# Interface edits in a nanobody against peptide deformylase

The target was peptide deformylase: MKKILQKENSILRKVAQEVPIKEIGSAKIKKIIKEMTEALANEPEGVALAAPQIGYGLRLFIVAKHKLSQEENPLAGGEFLIFINPKILKTSQKKVFLKEGCLSLTGIYKEIWRKEKALIEAYDENGKKFRRGASGLLAEIIQHEVDHLNGILFIDKK

The starting nanobody, numbered sequentially rather than by an antibody scheme, was: QVQLQESGGGLVQPGGSLRLSCAASGDISSFDNVGWYRQAPGHQRELVAVKTSEGDSPYTESVKGRFTISRDNARKMVYLQMNSLKPEDTAVYYCNARKYDEKYTFGRKTDYWGQGTQVTVSS

Predicted starting complex, target first:
């Protein structure tokens, strides 16, 4: 099982590279996704994970679906949202003030400003492009995880 | 678990001042933040000011420099001093206390709301 890297690791400050579209759905990318889902599932506090947090400089993040519903019992089969080569297309002007933590910043929490809504475009694990509007918790997660792919940590925010 | 009751709203001329008060039925020191929100007709409820557990006081941009949030834990009170009031400040103002679920890194929030107090700034 891959170790979740902490804030001092330099990979968390680099800009991640896109996954070549022809490689989406390959055994290589499926293995990375599997390692990410296993690492996230092993963290009781974890809601989402970006690939750089387990040492892959790739534009890929995942979200645990059951954590979005606040269910106490996780769904069998490790149901995750998977975002490959994600791009935030637009955000609302309205901001919200929300508390964030991160698996790579153990024991650190900060209330920060986030955009209330976001529209994201990405590829799923089968290489299909999709767009998704989000608000609330998912919009916060999207911004947090895309920041990871750009070498930005939530402690940088005001 | 906690009940919040606002007071101090009313009708005021532009440039005037009001002080809103929020009485809590219980200890508010255990909440992650307390604050004020407002809702104008035809608009969604929006954040005005928050007092965080760390002592910070973030404000929405339109009220910075004019509004001041404070709290008195011993008296279980939250206040909003509103100066230099403008017609666009007209709204129902709601007191809020918020607690985050500490179970997850992106904690869920539980909000407790008052019933609201009307502030009207007539031009």
């Amino acid at each position: 099982m891959k170790k979740i890297l902490q804030k001092e690791n330099s990979i968390l400050r680099k800009v991640a590279q896109e996954v070549p579209i022809k490689e989406i759905g390959s055994a290589k990318i499926k293995k990375i996704i599997k390692e990410m889902t296993e690492a996230l599932a092993n963290e009781p506090e974890g809601v989402a994970l970006a690939a750089p947090q387990i040492g892959y400089g790739l534009r890929l993040f995942i979200v645990a679906k059951h954590k979005l519903s606040q269910e106490e019992n996780p769904l069998a089969g490790g149901e995750f949202l998977i975002f490959i080569n994600p791009k935030i297309l637009k955000t609302s002007q309205k901001k919200v003030f929300l508390k964030e933590g991160c698996l790579s910043l153990t024991g650190i929490y900060k209330e920060i400003w986030r955009k209330e809504k976001a529209l994201i475009e990405a590829y799923d694990e089968n290489g299909k492009k999709f767009r998704r509007g989000a608000s609330g918790l998912l919009a916060e997660i999207i911004q947090h995880e895309v920041d990871h792919l750009n070498g930005i940590l939530f402690i940088d925010k005001k | 678990q906690v009940q919040l009751q606002e007071s101090g709203g009313g009708l005021v001329q532009p440039g005037g001042s009001l002080r809103l008060s929020c009485a809590a039925s219980g200890d508010i020191s255990s909440f992650d933040n307390v604050g004020w929100y407002r809702q104008a007709p035809g608009h969604q409820r929006e954040l005005v000011a928050v007092k965080t557990s760390e002592g910070d006081s973030p404000y929405t941009e339109s009220v910075k420099g004019r509004f001041t949030i404070s709290r008195d834990n011993a008296r279980k009170m939250v206040y909003l001093q509103m100066n230099s009031l403008k017609p666009e400040d007209t709204a129902v103002y709601y007191c809020n206390a918020r607690k985050y679920d500490e179970k997850y890194t992106f904690g869920r929030k539980t909000d407790y709301w008052g019933q609201g107090t009307q502030v009207t700034v007539s031009s």

All structures and effects on binding described here were computed rather than measured.

## CDR3 and CDR2 along the target strands

The binder was first changed by editing Tyr100 to Pro in CDR3, and a large impairment of binding was predicted. Tyr100 had rested against target Lys99 and hydrogen-bonded to target Glu111, whereas the variant could not be placed reliably. Proline lacks the aromatic ring and hydroxyl and may also have distorted the loop. The starting sequence remained the working design.

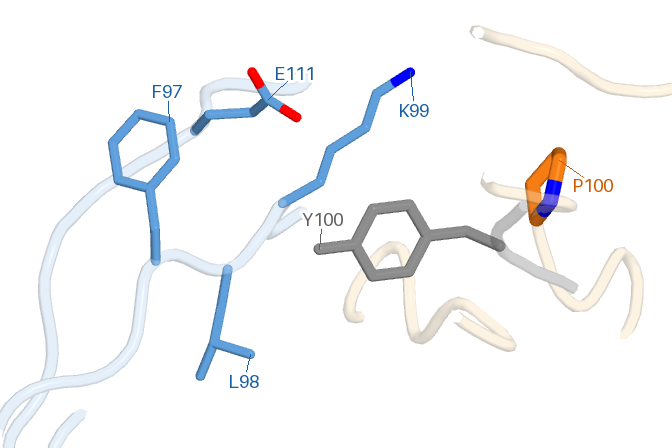
Tyr100 to Pro, with the old side chain in gray, the new in orange, and target Phe97, Leu98, Lys99 and Glu111 in blue. In every panel, a dashed line is a polar contact in that particular model; some don't hold up in repeat predictions, and the text doesn't count them.

After Tyr59 to Met in CDR2 and Glu102 to Leu in CDR3, predicted affinity stood above that of the working design. Position 59 only grazed target Trp113 either way. Leu102, unlike the glutamate, settled against target Lys99 and Tyr109, and binder Gly107 gained a backbone hydrogen bond to that lysine. Added nonpolar packing was a plausible cause, although neither edit was tested alone. Both were carried forward.

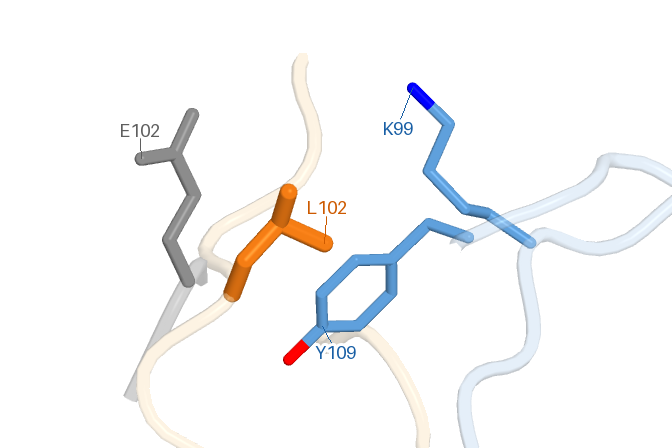
Glu102 to Leu, beside target Lys99 and Tyr109.

A design combining Glu54 to Asp in CDR2 with Leu102 to Glu and Tyr104 to Trp in CDR3 was compared with the working design, and its predicted binding was judged worse. Glu102 formed a salt bridge with target Lys99 but gave up target Tyr109. Trp104 kept target Lys67 while losing target Glu45 and Val47, and Asp54 made no lasting contact. The lost packing may have outweighed the new charge pair.

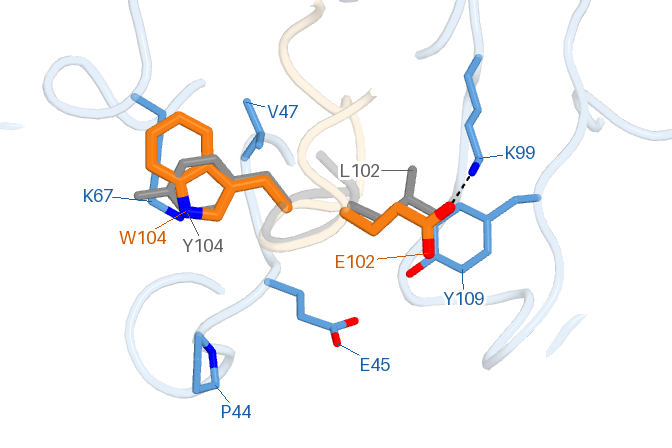
Tyr104 to Trp and Leu102 to Glu, with target Glu45, Val47, Lys67, Lys99 and Tyr109.

## The CDR3 tip and its supporting contacts

With Asn33 to Arg in CDR1, and Lys103 to Thr and Thr105 to Ile in CDR3, modelled binding seemed far weaker than for the working design. The edited residues did not explain this: Arg33 gained a salt bridge to target Glu111, Thr103 stayed peripheral, and Ile105 preserved the backbone hydrogen bonds to target Glu45 and Gly101. Elsewhere, binder Tyr100 and Gly107 lost hydrogen bonds to the backbone of target Phe97 and Lys99, respectively, suggesting a less well seated loop.

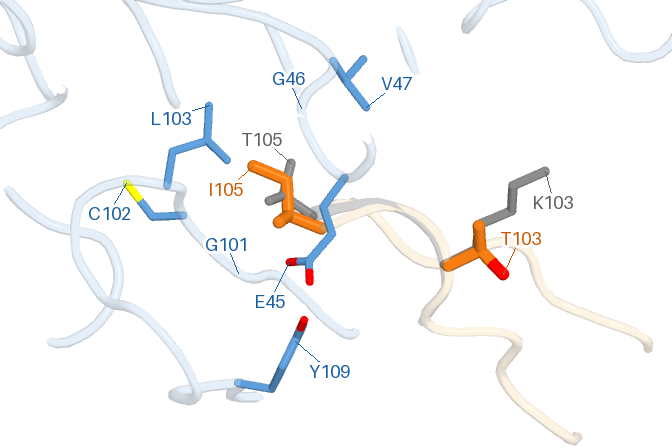
Thr105 to Ile and Lys103 to Thr, near target Glu45, Gly101, Cys102 and Leu103.

Following Asn33 to Gln, Pro58 to Ile and Lys103 to Ile, the nanobody was expected to bind much less tightly. Asn33 had hydrogen-bonded to target Glu111, Pro58 in CDR2 had lain against target Phe97, and Lys103 had skimmed target Pro44 and Glu45. No dependable complex emerged, and the loss could not be assigned to any one edit.

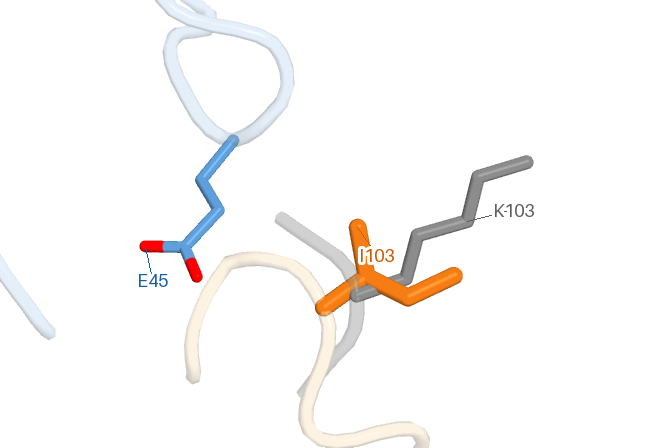
Lys103 to Ile near target Glu45, with the variant laid onto the earlier design's pose.

Computed against the working design, Tyr100 to Gly with Leu102 to Lys was strongly negative for binding. Tyr100 had been hydrogen-bonded to target Glu111 and the backbone of target Phe97 and Lys99. The variant's placement was uncertain, but glycine removed a large packing surface, and a lysine at 102 might have been repelled by target Lys99.

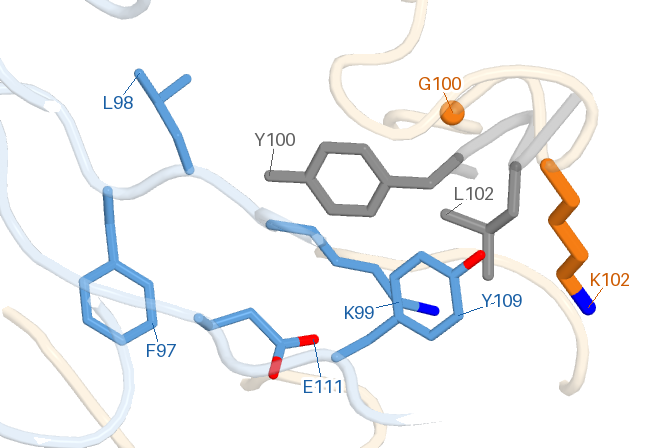
Tyr100 to Gly and Leu102 to Lys, with target Phe97, Leu98, Lys99, Tyr109 and Glu111.

## CDR2 and the target's hydrophobic surfaces

The binder was next changed by Pro58 to Gly alone, and predicted binding was impaired. The proline ring had covered target Phe97, whereas glycine merely brushed target Trp113. Binder Val50 took up contact with Phe97, but binder Tyr100 and Gly107 lost hydrogen bonds to the target backbone, so the effect may have spread to CDR3.

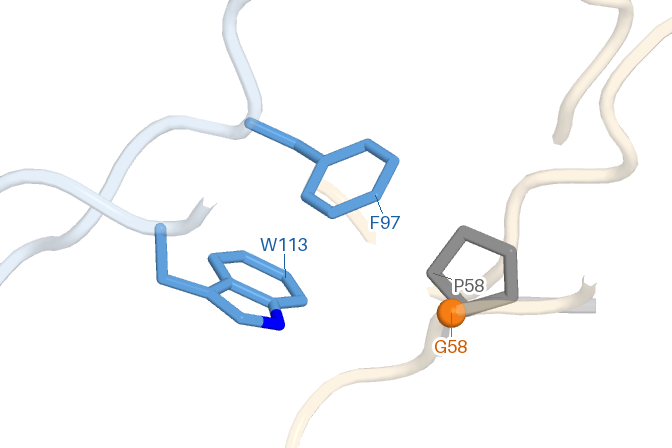
Pro58 to Gly, beside target Phe97 and Trp113.

Predicted affinity after Glu54 to Asp stood about level with that of the working design. Glu54 had been close to the like-charged target Glu111, and the shorter aspartate had no persistent partner. Removing this apparent repulsion brought no evident benefit here, and the edit was not kept.

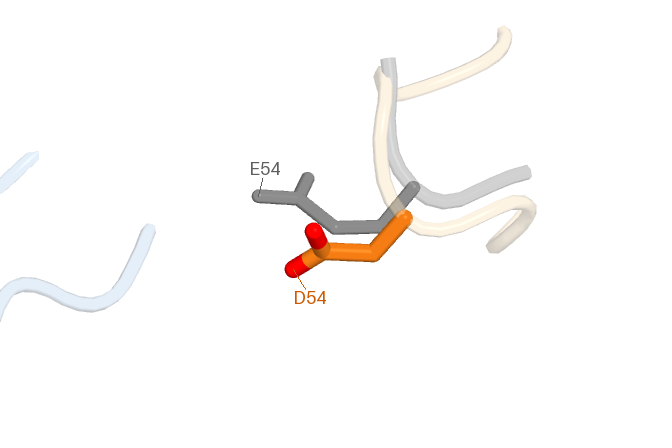
Glu54 to Asp, with no target residue near enough to be drawn.

A design carrying Pro58 to Leu, Tyr100 to Trp and Phe106 to Val was judged far worse in predicted binding. Phe106 in CDR3 had occupied a largely hydrophobic pocket formed by target Val47, Glu100, Leu137, Glu140, Ile141 and His144. Valine would probably underfill it, but with the other edits present and no trustworthy bound structure, the cause remained open.

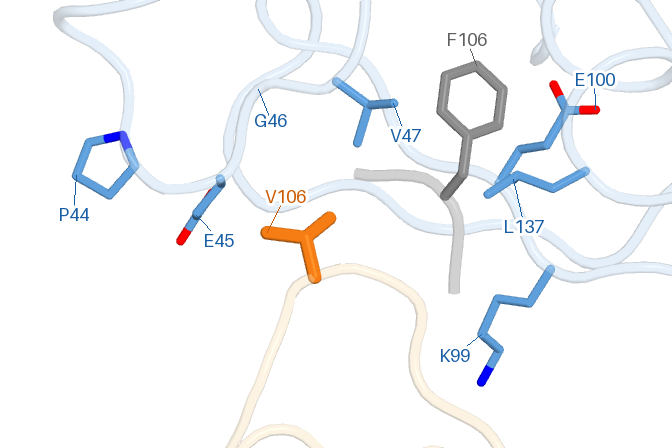
Phe106 to Val, laid onto the earlier design's pose, with target Val47, Glu100 and Leu137.

## Around target Lys99, Tyr109 and Glu111

With Ser30 to Lys in CDR1, Pro58 to Gly in CDR2 and Gly107 to Pro in CDR3, modelled binding seemed stronger than for the working design. Lys30 made no stable contact, and binder Val50 met target Phe97 as Gly58 largely withdrew. Pro107, lacking an amide hydrogen, exchanged the backbone bond to target Lys99 for packing against target Lys99 and Tyr109. This packing, perhaps with a stiffer loop, may have offset the hydrogen bonds that binder Tyr100 lost to target Phe97 and Glu111. All three edits entered the working design.

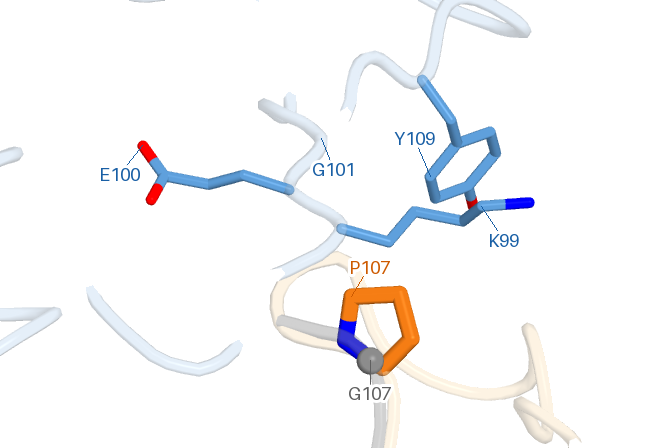
Gly107 to Pro, with target Lys99, Glu100, Gly101 and Tyr109.

Following Ser57 to Ala in CDR2, the nanobody was expected to bind about as tightly as the working design. Neither residue engaged the target consistently, so the hydroxyl appeared dispensable. Ser57 was retained.

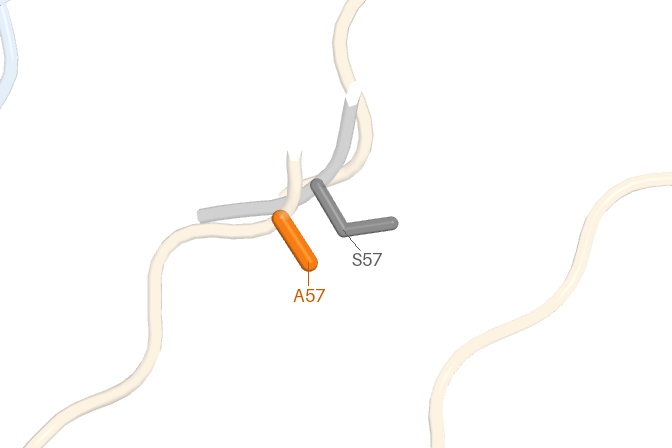
Ser57 to Ala, with no target residue close enough to show.

Reverting Gly58 to Pro and Pro107 to Gly gave a computed outcome that was negative for binding. Pro58 regained target Phe97 and Gly107 its backbone bond, but the proline packing against target Lys99 and Tyr109 disappeared. Because Lys30 stayed, this supported Gly58 and Pro107 as a pair. Gly58 alone had been unfavorable, making Pro107 the likelier contributor, although it was never isolated.

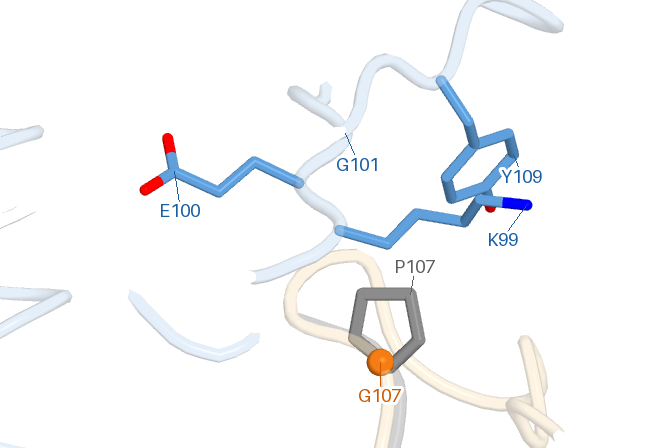
Pro107 to Gly, with target Lys99, Glu100, Gly101 and Tyr109.

The binder was then changed by Glu54 to Asp, and enhanced binding was predicted. As before, the shorter side chain drew a negative charge away from target Glu111. The contacts did not explain why this had earlier been neutral; any benefit from reduced repulsion apparently depended on the edits adopted since. Asp54 was carried forward.

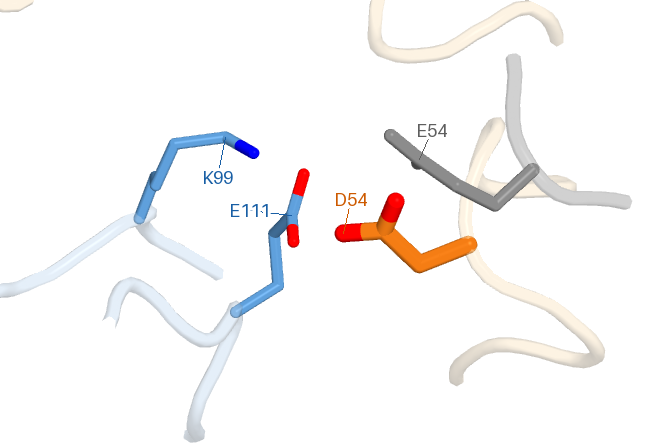
Glu54 to Asp, with target Lys99 and Glu111.

## The pocket and its flanking contacts

After Asp32 to Asn in CDR1, with Phe106 to Leu and Lys109 to Glu in CDR3, predicted affinity stood far below that of the working design. No reliable binding geometry was found. Asparagine could not preserve the salt bridge to target Lys99, leucine offered the pocket no aromatic ring, and Glu109 reversed the charge of a residue that had leaned on target Leu98. Any of these could have contributed.

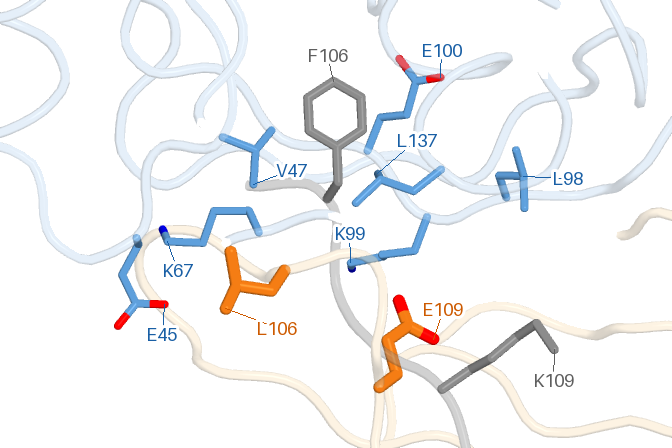
Phe106 to Leu and Lys109 to Glu, with target Val47, Leu98, Lys99, Glu100 and Leu137.

The design with Tyr100 to Leu and Thr105 to Asn was judged far worse than the working design in modelled binding. Leu100 still touched target Lys99 but no longer hydrogen-bonded to its backbone. Asn105 kept the main-chain pairing with target Glu45 and Gly101, yet lost a further bond to Glu45 and contact with target Leu103. Binder Asp32 and Arg98 also lost their polar links to the target, suggesting a wider disturbance.

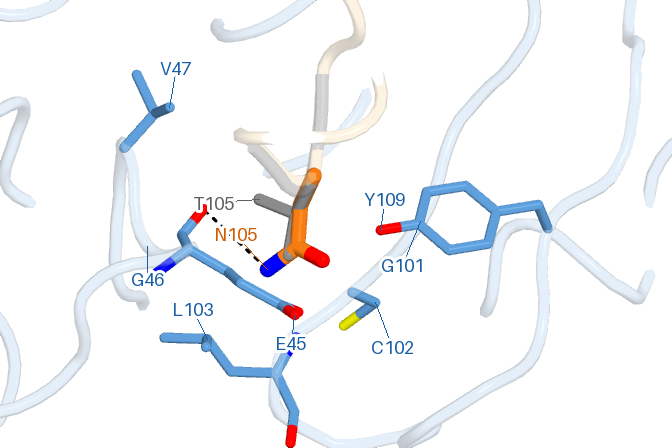
Thr105 to Asn, among target Glu45, Gly101, Cys102 and Leu103.

With Arg98 to Lys and Phe106 to Ile, both in CDR3, computed binding strength seemed far lower than for the working design. Lys98 conserved the charge but lost the hydrogen bond to the backbone of target Phe97, perhaps for lack of arginine's reach. Ile106 touched the same pocket residues as phenylalanine, though it may have filled the space less well. Neither edit was kept.

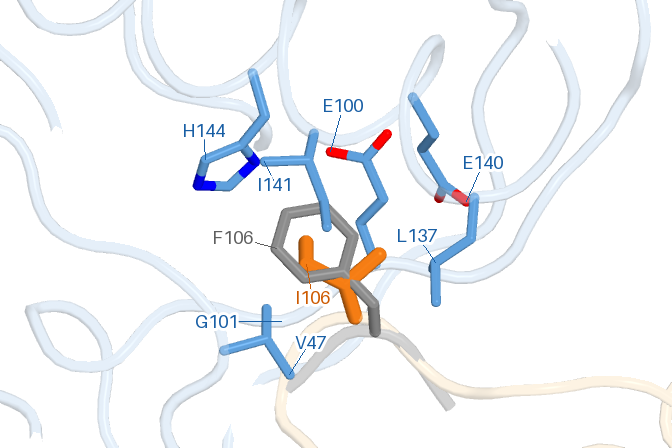
Phe106 to Ile, among target Val47, Glu100, Leu137, Glu140, Ile141 and His144.

## The interface as a whole

The best design carried Ser30 to Lys, Glu54 to Asp, Pro58 to Gly, Tyr59 to Met, Glu102 to Leu and Gly107 to Pro, and was predicted to bind far better than the start. Its sequence was: QVQLQESGGGLVQPGGSLRLSCAASGDISKFDNVGWYRQAPGHQRELVAVKTSDGDSGMTESVKGRFTISRDNARKMVYLQMNSLKPEDTAVYYCNARKYDLKYTFPRKTDYWGQGTQVTVSS

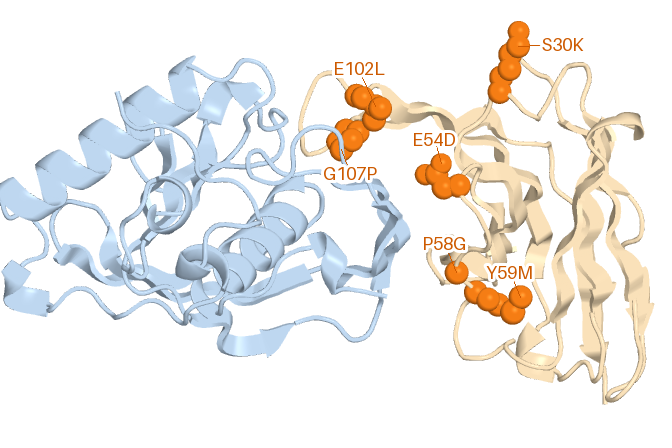
The final complex, with the target pale blue, the binder pale orange and side chains differing from the start as orange spheres.

CDR3 carried most of this confidently modelled interface. The predictions favored aromatic Phe106 in the pocket, Tyr104 against target Glu45, Val47 and Lys67, and Thr105 paired with the target backbone, although these positions were edited only in combination. Along the target strands, they favored Tyr100 and acidic Asp32 at target Lys99, Arg98 at the backbone of target Phe97, and nonpolar Leu102 and Pro107 against target Tyr109. Gly58 and the shorter Asp54 were favored only in designs containing Lys30 and Pro107. The predictions argued against replacing Tyr100, putting smaller aliphatic residues at 106, or placing a charge at 102.